# Redesigning a minibinder against a bacterial DUF6076 domain-containing protein

Our target was a bacterial DUF6076 domain-containing protein.

Target sequence: GHAPKKCRICGKWFLTTNARHTKYCGGYAPGDKLHRTCRQIGNLKGREQRELADDHPLKQIYEKRLNTINRYVKRGALDSDLAEVMKKLAKDKMLRAVSNVAYAKGAYEKEMEQATLMEEAKMKSR

Starting binder: SRLLEEIKREFAEYLQDYEGEGYNYYERTGDEKAYKEYQEDAKEMLAEFNEWLEENKEEIIALDAQ

In silico complex, binder last:
């Protein structure tokens, strides 16, 4: 049988026969210059995240942000190059929050907001 | 169906959180254009979710019927 799950890369709900272990849909990731699938991108990101648990609170904030960034690219509201800068910043902030409780409890969530992160990415792209 | 209602609840919470993020950003910055983008994205998410839910509703209900 199938169970519903939300793709951690593109944010779309999909049905899977392995809901416990499936985190990504098999579709192509919006705006990916190498034409990779969400599954391919997700597998690479899992290794980069150094095995944080899927339900880790700081990781959940990060995954939610990736979903939103990908949706913005898909609907044409965000340039894919700028989106890649945003994703790198988001990952760096999540890793910092893991090792810095004051940051995790303080500025982390605000800095990970879509509009805040987008503005920071624009400043770093200049 | 419990599963169907759980999916609806999780989506509603996600949408509420996203709209709240947009409002909080607007409250801090006054950036009305950014806030409108949050609102438009939320409308698109809701429409996409409802379409997906309708297409998959019977299968979800069948999974829950045990």
């Amino acid at each position: 049988g199938h169970a519903p799950k939300k793709c951690r890369i593109c944010g779309k709900w999909f049905l899977t026969t392995n809901a416990r272990h499936t985190k990504y849909c098999g579709g192509y990731a919006p705006g990916d210059k190498l034409h990779r699938t969400c599954r391919q991108i997700g597998n690479l990101k899992g290794r980069e995240q150094r095995e944080l648990a899927d339900d880790h609170p700081l990781k959940q904030i990060y995954e939610k942000r990736l979903n939103t960034i990908n949706r913005y690219v898909k609907r044409g509201a965000l340039d894919s190059d700028l989106a890649e800068v945003m994703k790198k910043l988001a990952k760096d902030k999540m890793l910092r929050a893991v090792s810095n409780v004051a940051y995790a409890k303080g500025a982390y969530e605000k800095e990970m907001e879509q509009a805040t992160l987008m503005e920071e990415a624009k400043m770093k792209s200049r | 169906s419990r599963l169907l209602e759980e999916i609806k609840r999780e989506f509603a919470e996600y949408l509420q959180d996203y709209e709240g993020e947009g409002y909080n950003y607007y409250e801090r910055t006054g950036d009305e254009k950014a806030y409108k983008e949050y609102q438009e994205d939320a409308k698109e998410m809701l429409a996409e979710f409802n379409e997906w839910l309708e297409e998959n509703k019977e299968e979800i209900i069948a999974l829950d019927a045990q």

None of these binders was made or tested; all structures and binding effects are computed predictions.

## Mutant 1: Glu44Gln/Glu59Ser

We began on the binder's second helix, where Glu44 formed a salt bridge with target Arg75, and Glu59 hydrogen-bonded to target His2 and rested against Leu15. The Glu44Gln/Glu59Ser mutant was predicted to lose affinity, so the starting design remained the current lead. No reliable bound structure emerged. Losing either residue's interactions could have been responsible.

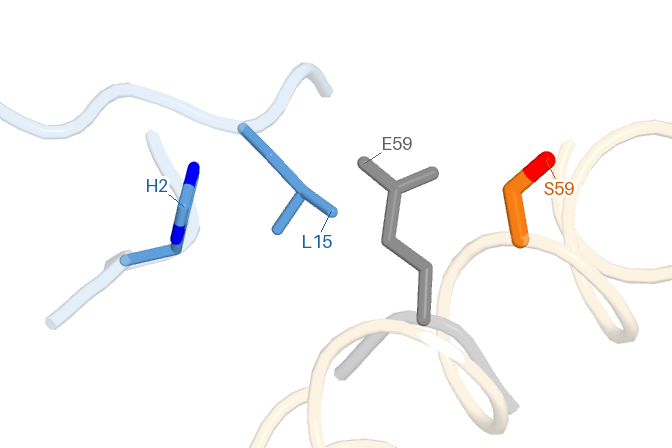
Glu59Ser with target His2 and Leu15, showing the old side chain in gray, the new in orange and target residues in blue. Each close-up shows one of several predicted models, with close polar atoms joined by dashes; the description keeps to bonds found in a majority of the models.

## Mutant 2: Glu40Lys

The binder was next altered by Glu40Lys, at a second-helix position with no lasting target contact. Its predicted grip was thereby greatly tightened, and this became the current lead. Lys40 only brushed target Arg75, but binder Glu37 gained a salt bridge to that arginine. Removing a neighboring negative charge may have freed Glu37 to pair, apparently outweighing a new like-charge approach between binder Asp31 and target Glu119.

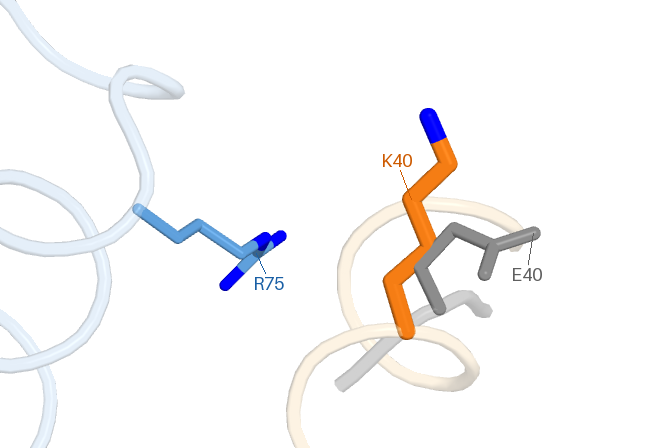
Glu40Lys with target Arg75.

## Mutant 3: Tyr25Met/Trp52Tyr

Here two aromatic residues changed. Tyr25, on the binder's first helix, lay against target Ala115 and Thr116; Trp52, on the second, rested on target Trp13 and Phe14 and hydrogen-bonded to the Trp13 backbone. Once Tyr25Met/Trp52Tyr was introduced, the binder was predicted to bind far more loosely, and the mutant was dropped. Its position on the target was uncertain. Either original ring may have supplied a surface that its replacement could not match.

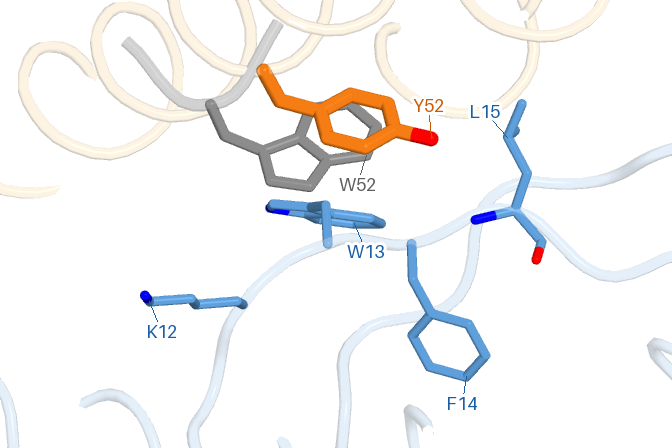
Trp52Tyr with target Lys12, Trp13, Phe14 and Leu15.

## Mutant 4: Tyr18Glu/Lys40Ile

On the binder's first helix, Tyr18 touched target Thr68 and hydrogen-bonded to Tyr72, while binder Lys40, as we saw, grazed target Arg75. The Tyr18Glu/Lys40Ile mutant was expected to show stronger binding than the current lead, and took its place.

Glu18 made glancing contact with target Lys64, Thr68 and Arg71, Ile40 settled against Arg75, and binder Asp31 no longer sat close to target Glu119. An acid plausibly suited this positively charged stretch of target helix, although neither replacement was tried alone.

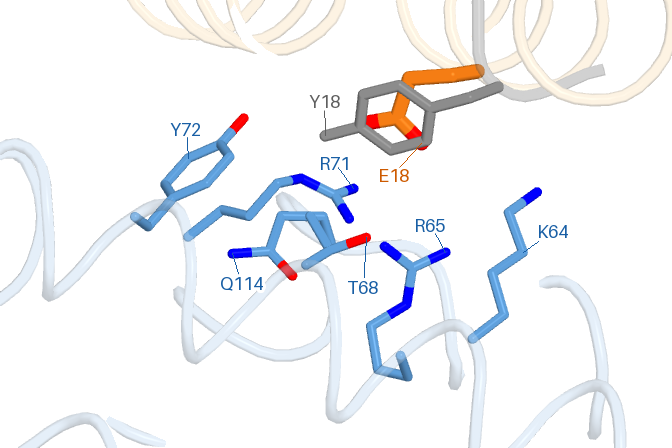
Tyr18Glu with target Lys64, Arg65, Thr68, Arg71 and Tyr72.

## Mutant 5: Glu44Gln/Leu63Met

In this lead, binder Glu44 still paired with target Arg75, while Leu63, near the end of the second helix, had no consistent partner. Against the target, Glu44Gln/Leu63Met made for a far worse predicted binder and was set aside. There was no dependable complex to inspect. The lost salt bridge was the natural suspect, though methionine could have contributed.

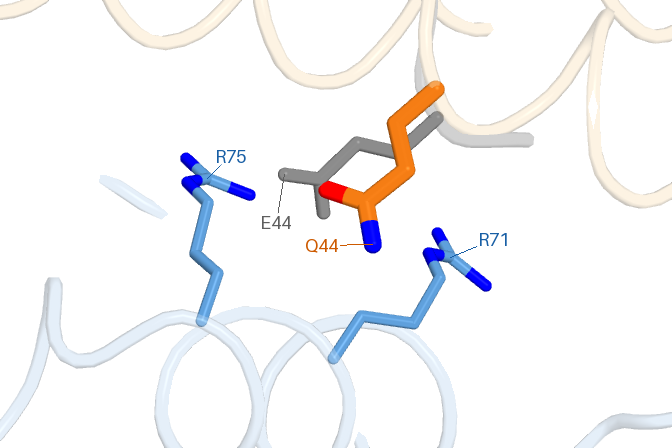
Glu44Gln overlaid on the earlier design's pose, with target Arg71 and Arg75.

## Mutant 6: Glu59Trp

By now, binder Glu59 had no regular contact with the target. With Glu59Trp, the binder was predicted to grip much worse, so the glutamate stayed. The mutant could not be placed with confidence, and the contacts did not explain the loss. A bulky ring may simply have been a poor substitute for a water-loving acid.

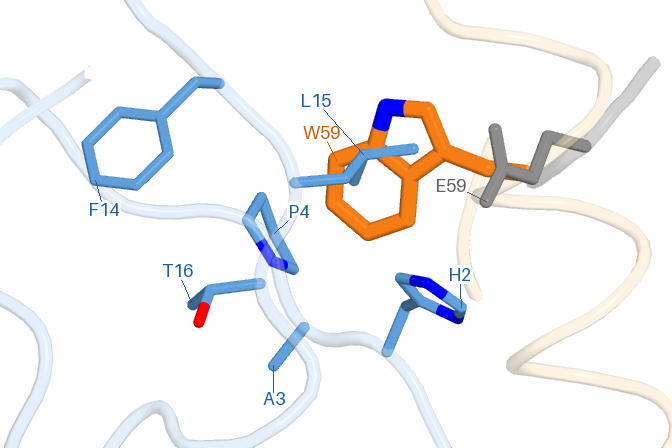
Glu59Trp overlaid on the earlier design's pose, with target His2, Pro4, Phe14 and Leu15.

## Mutant 7: Glu44Gln

Now Glu44Gln came alone, turning the binder acid that paired with target Arg75 into a neutral amide. This mutant was predicted to lose a great deal of affinity and was not kept. It gave no trustworthy binding arrangement. Because glutamine is nearly the same size as glutamate, we could infer that the charge mattered in this particular lead.

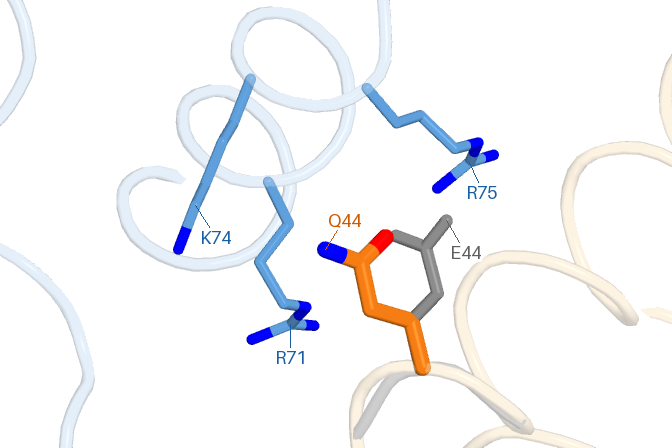
Glu44Gln overlaid on the earlier design's pose, with target Arg71, Lys74 and Arg75.

## Mutant 8: Glu59Ile

The binder was then altered by Glu59Ile, again replacing a glutamate without a stable partner. Its modelled grip was thereby sharply loosened, and the current lead stood. No clear docking position emerged. Two very different hydrophobic residues had now fared badly here, suggesting that polarity or negative charge mattered for reasons the contacts did not reveal.

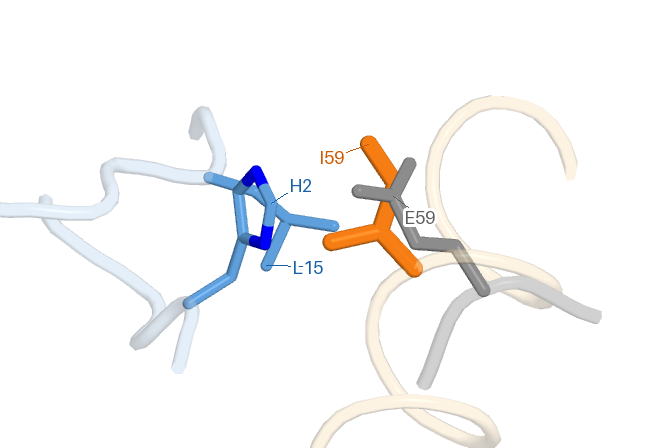
Glu59Ile overlaid on the earlier design's pose, with target His2 and Leu15.

## Mutant 9: Ile7Val/Ile40Lys

Ile7, early in the binder's first helix, made no persistent contact in the current lead, whereas Ile40 leaned on target Arg75. Once Ile7Val/Ile40Lys was in place, the binder was predicted to bind about as before, and the lead did not change. Val7 was likewise unengaged, and Lys40 kept the contact with Arg75. Presumably the hydrocarbon stem of lysine could stand in for isoleucine.

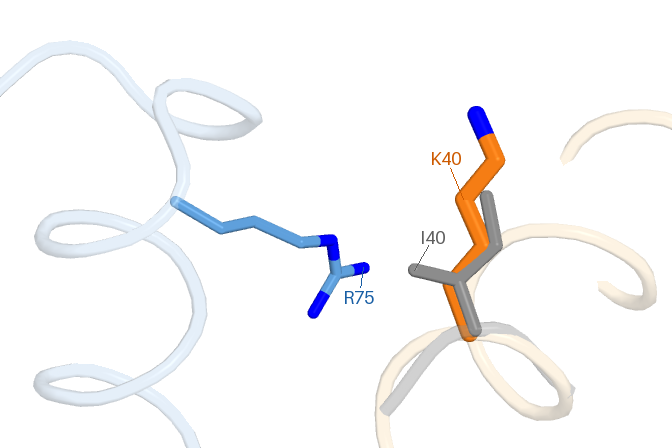
Ile40Lys with target Arg75.

## Mutant 10: Glu44Gln/Glu59Trp

This pair replaced two binder acids: Glu44, the partner of target Arg75, and the unengaged Glu59. The Glu44Gln/Glu59Trp mutant was expected to show far weaker binding than the current lead and was discarded. Its interface could not be reliably modelled. Each replacement had been damaging alone, and evidently neither compensated for the other.

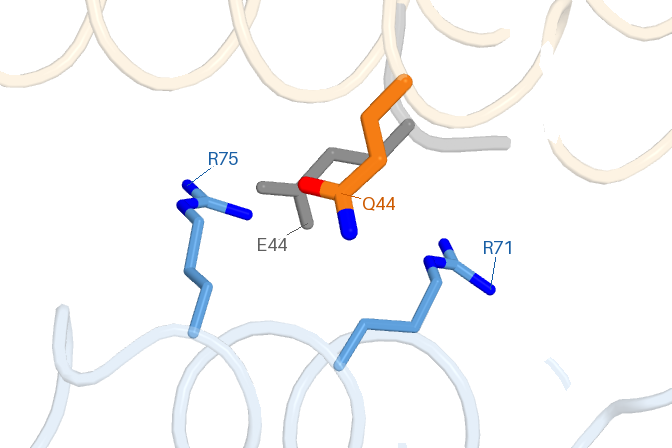
Glu44Gln overlaid on the earlier design's pose, beside target Arg71 and Arg75.

## Mutant 11: Glu10Gln/Ile40Lys

Glu10, on the binder's first helix, had no settled contact, and Ile40 lay against target Arg75. In the prediction, Glu10Gln/Ile40Lys made for an essentially unchanged binder, so the current lead stayed.

Lys40 again met target Arg75, and Gln10 reached Pro4. Binder Leu3, Ile7 and Phe11 picked up target His2, Leu15 and Trp13, respectively, while binder Tyr14 lost target Lys64. Those changes may have cancelled out, or the contacts near the target's amino terminus may have been worth little.

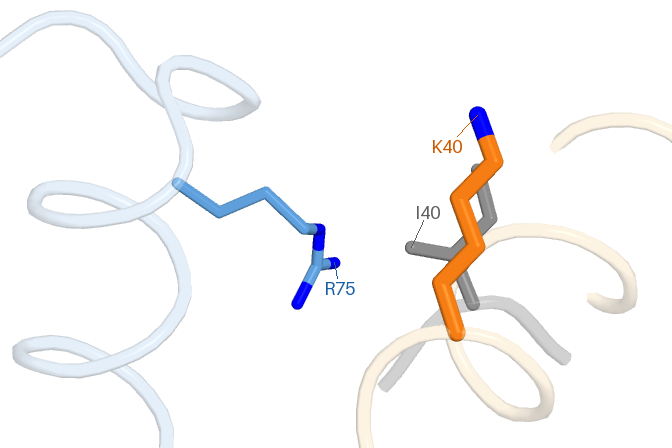
Ile40Lys beside target Arg75.

## Mutant 12: Ala34Ile/Glu44Gln

On the binder's second helix, Ala34 just reached target Ala115, and Glu44 held its salt bridge to Arg75. With Ala34Ile/Glu44Gln, the computed grip was far worse, and neither replacement was retained. No convincing complex resulted. Glu44Gln alone had been enough for a large loss, so we learned little about isoleucine at position 34.

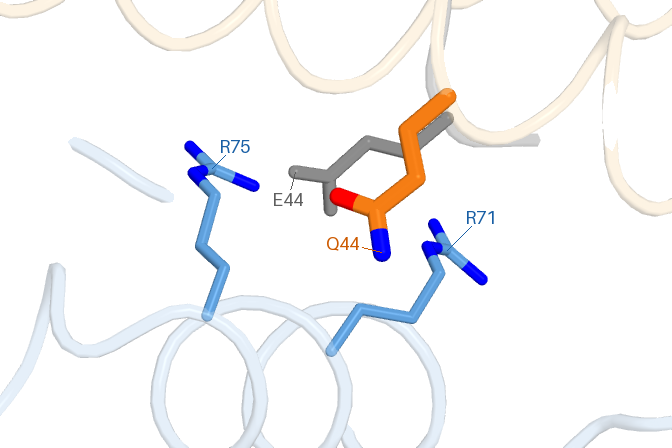
Glu44Gln overlaid on the earlier design's pose, near target Arg71 and Arg75.

## Mutant 13: Glu21Ile

Glu21, on the binder's first helix, formed a salt bridge with target Arg65, touched Glu113 and hydrogen-bonded to the Gln114 backbone. The Glu21Ile mutant was predicted to lose much of its affinity and went no further. Its placement was unresolved, but chemistry offered a likely reason: an isoleucine side chain can supply neither the charge nor the hydrogen bond.

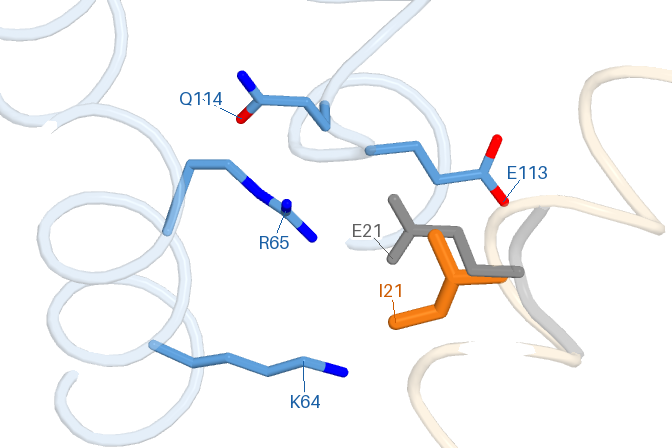
Glu21Ile overlaid on the earlier design's pose, with target Lys64, Arg65, Glu113 and Gln114.

## Mutant 14: Ile40Lys/Glu44Gln

Binder Ile40 and Glu44 sat one helical turn apart, both against target Arg75, with Glu44 providing a salt bridge. The binder was altered by Ile40Lys/Glu44Gln. Its predicted grip was thereby tightened, and the mutant became the current lead.

Lys40 rested on target Arg75. Gln44 lay against both Arg71 and Arg75, hydrogen-bonding to Arg75 and to the backbone of Arg71. Unlike a charged glutamate, an amide can donate a hydrogen bond as well as accept one, which may have suited this spot. Yet Glu44Gln alone had been very harmful, and the earlier mutants carrying Ile40Lys had been neutral. The gain therefore seemed to depend on the combination, although the contacts did not show why.

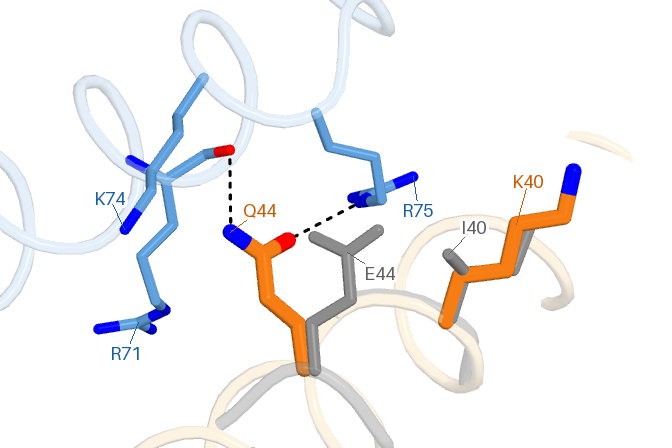
Ile40Lys/Glu44Gln with target Arg71, Lys74 and Arg75, the old binder overlaid on the new pose.

## Mutant 15: Glu10Phe/Glu18Asp

Back on the binder's first helix, Glu10 lacked a regular partner, and Glu18 skimmed target Arg65, Thr68 and Arg71. Once Glu10Phe/Glu18Asp was introduced, the binder was predicted to bind more loosely, so the current lead was kept.

Phe10 settled on target Pro4 and Trp13, and the shorter Asp18 brushed Lys64 and Thr68. The binder shifted, however, and its Gln44 no longer nestled against target Arg75. Either replacement might have drawn it out of position.

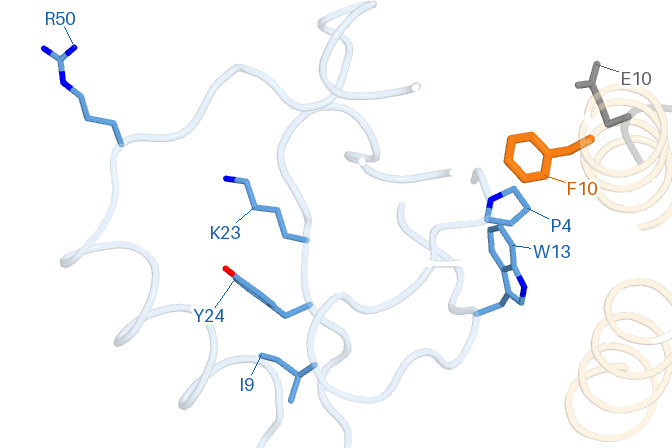
Glu10Phe with target residues including Pro4 and Trp13.

## Mutant 16: Glu6Ile/Tyr38Thr

Glu6, on the binder's first helix, made no sustained contact. Tyr38, on the second, lay against target Gln114 and Ala115 and hydrogen-bonded to their backbone. The Glu6Ile/Tyr38Thr mutant was expected to show much weaker binding than the current lead and was rejected. No credible bound arrangement appeared. Threonine's hydroxyl probably could not reach as far as tyrosine's, though an effect of Glu6Ile could not be excluded.

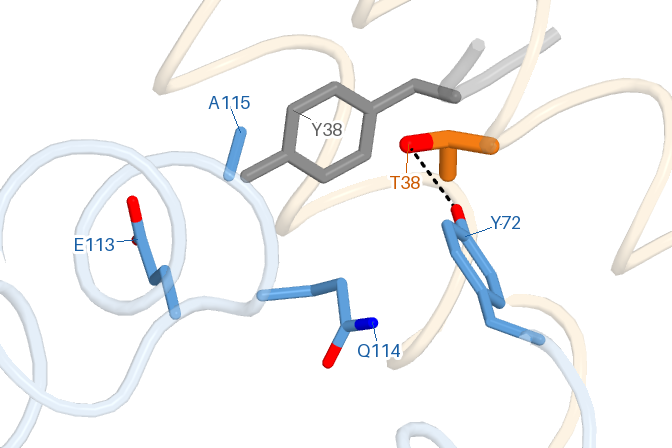
Tyr38Thr with target Tyr72, Glu113, Gln114 and Ala115.

## Mutant 17: Glu10Gln

This replacement removed the charge from binder Glu10, which still had no fixed partner. Against the target, Glu10Gln made for a binder of about the same predicted strength, and it was not carried forward. The binder moved, but Gln10 found no lasting contact either. The charge at this position apparently mattered little.

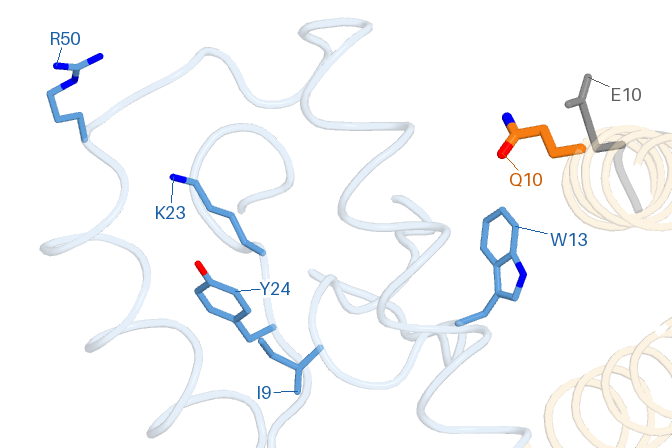
Glu10Gln with target Ile9, Trp13, Lys23, Tyr24 and Arg50.

## Mutant 18: Glu10Val/Glu13Gln

Neither Glu10 nor Glu13, both on the binder's first helix, consistently touched the target. With Glu10Val/Glu13Gln, the binder was predicted to grip far worse, leaving the current lead in place. Val10 met target Pro4, while Gln13 remained unengaged. As in mutant 15, the binder shifted and its Gln44 lost its snug contact with target Arg75. A hydrophobic residue at position 10 may have encouraged a poorer placement, but neither mutant isolated that effect.

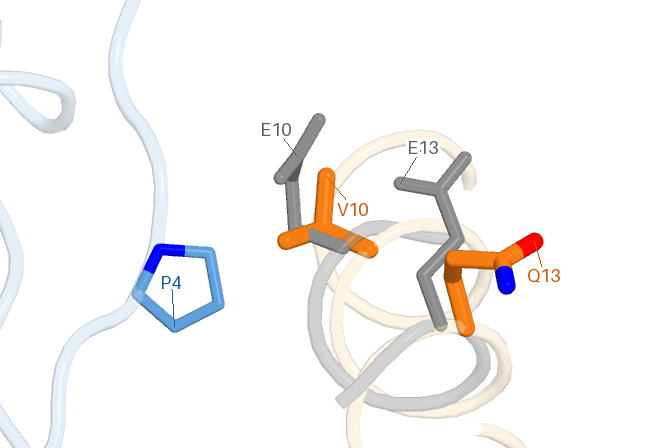
Glu10Val/Glu13Gln with target Pro4, the old binder overlaid on the new pose.

## What this target wants from a binder

The best design was mutant 14, which differed from the start by Tyr18Glu/Glu40Lys/Glu44Gln. It was predicted to bind far better than the starting binder, through a confidently modelled interface.

Final binder: SRLLEEIKREFAEYLQDEEGEGYNYYERTGDEKAYKEYQKDAKQMLAEFNEWLEENKEEIIALDAQ

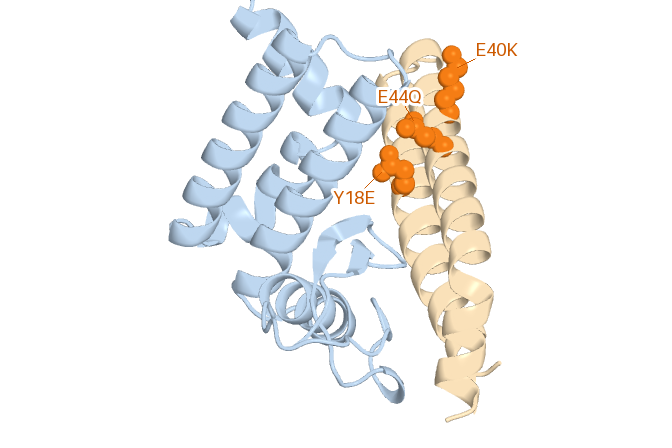
The whole final complex, with the target pale blue, the binder pale orange and side chains that differ from the start as orange spheres.

Above all, the predictions favored acids facing the target's positively charged helix. Binder Asp17, Glu21, Glu37, Asp41 and Glu48 paired with target Lys64, Arg65, Arg75, Arg71 and Lys74, respectively, and binder Glu18 added negative charge nearby. Around target Arg75, however, more acid was not always better: the preferred binder combined Lys40 with a hydrogen-bonding Gln44.

They also favored large side chains for close packing. Binder Tyr14 and Met45 rested on target Lys64 and Arg71. At the neighboring patch, binder Tyr25 covered target Ala115, binder Tyr38 hydrogen-bonded to the backbone of target Gln114 and Ala115, and binder Arg28 paired with target Glu113.

In the binder, the predictions argued against hydrophobic replacements for Glu21 or Glu59, and against Gln44 without Lys40. Less certainly, because the replacements came in pairs, they disfavored hydrophobic residues at position 10 and smaller substitutes for Tyr25, Tyr38 or Trp52. Extra contacts near the target's amino terminus brought no predicted gain.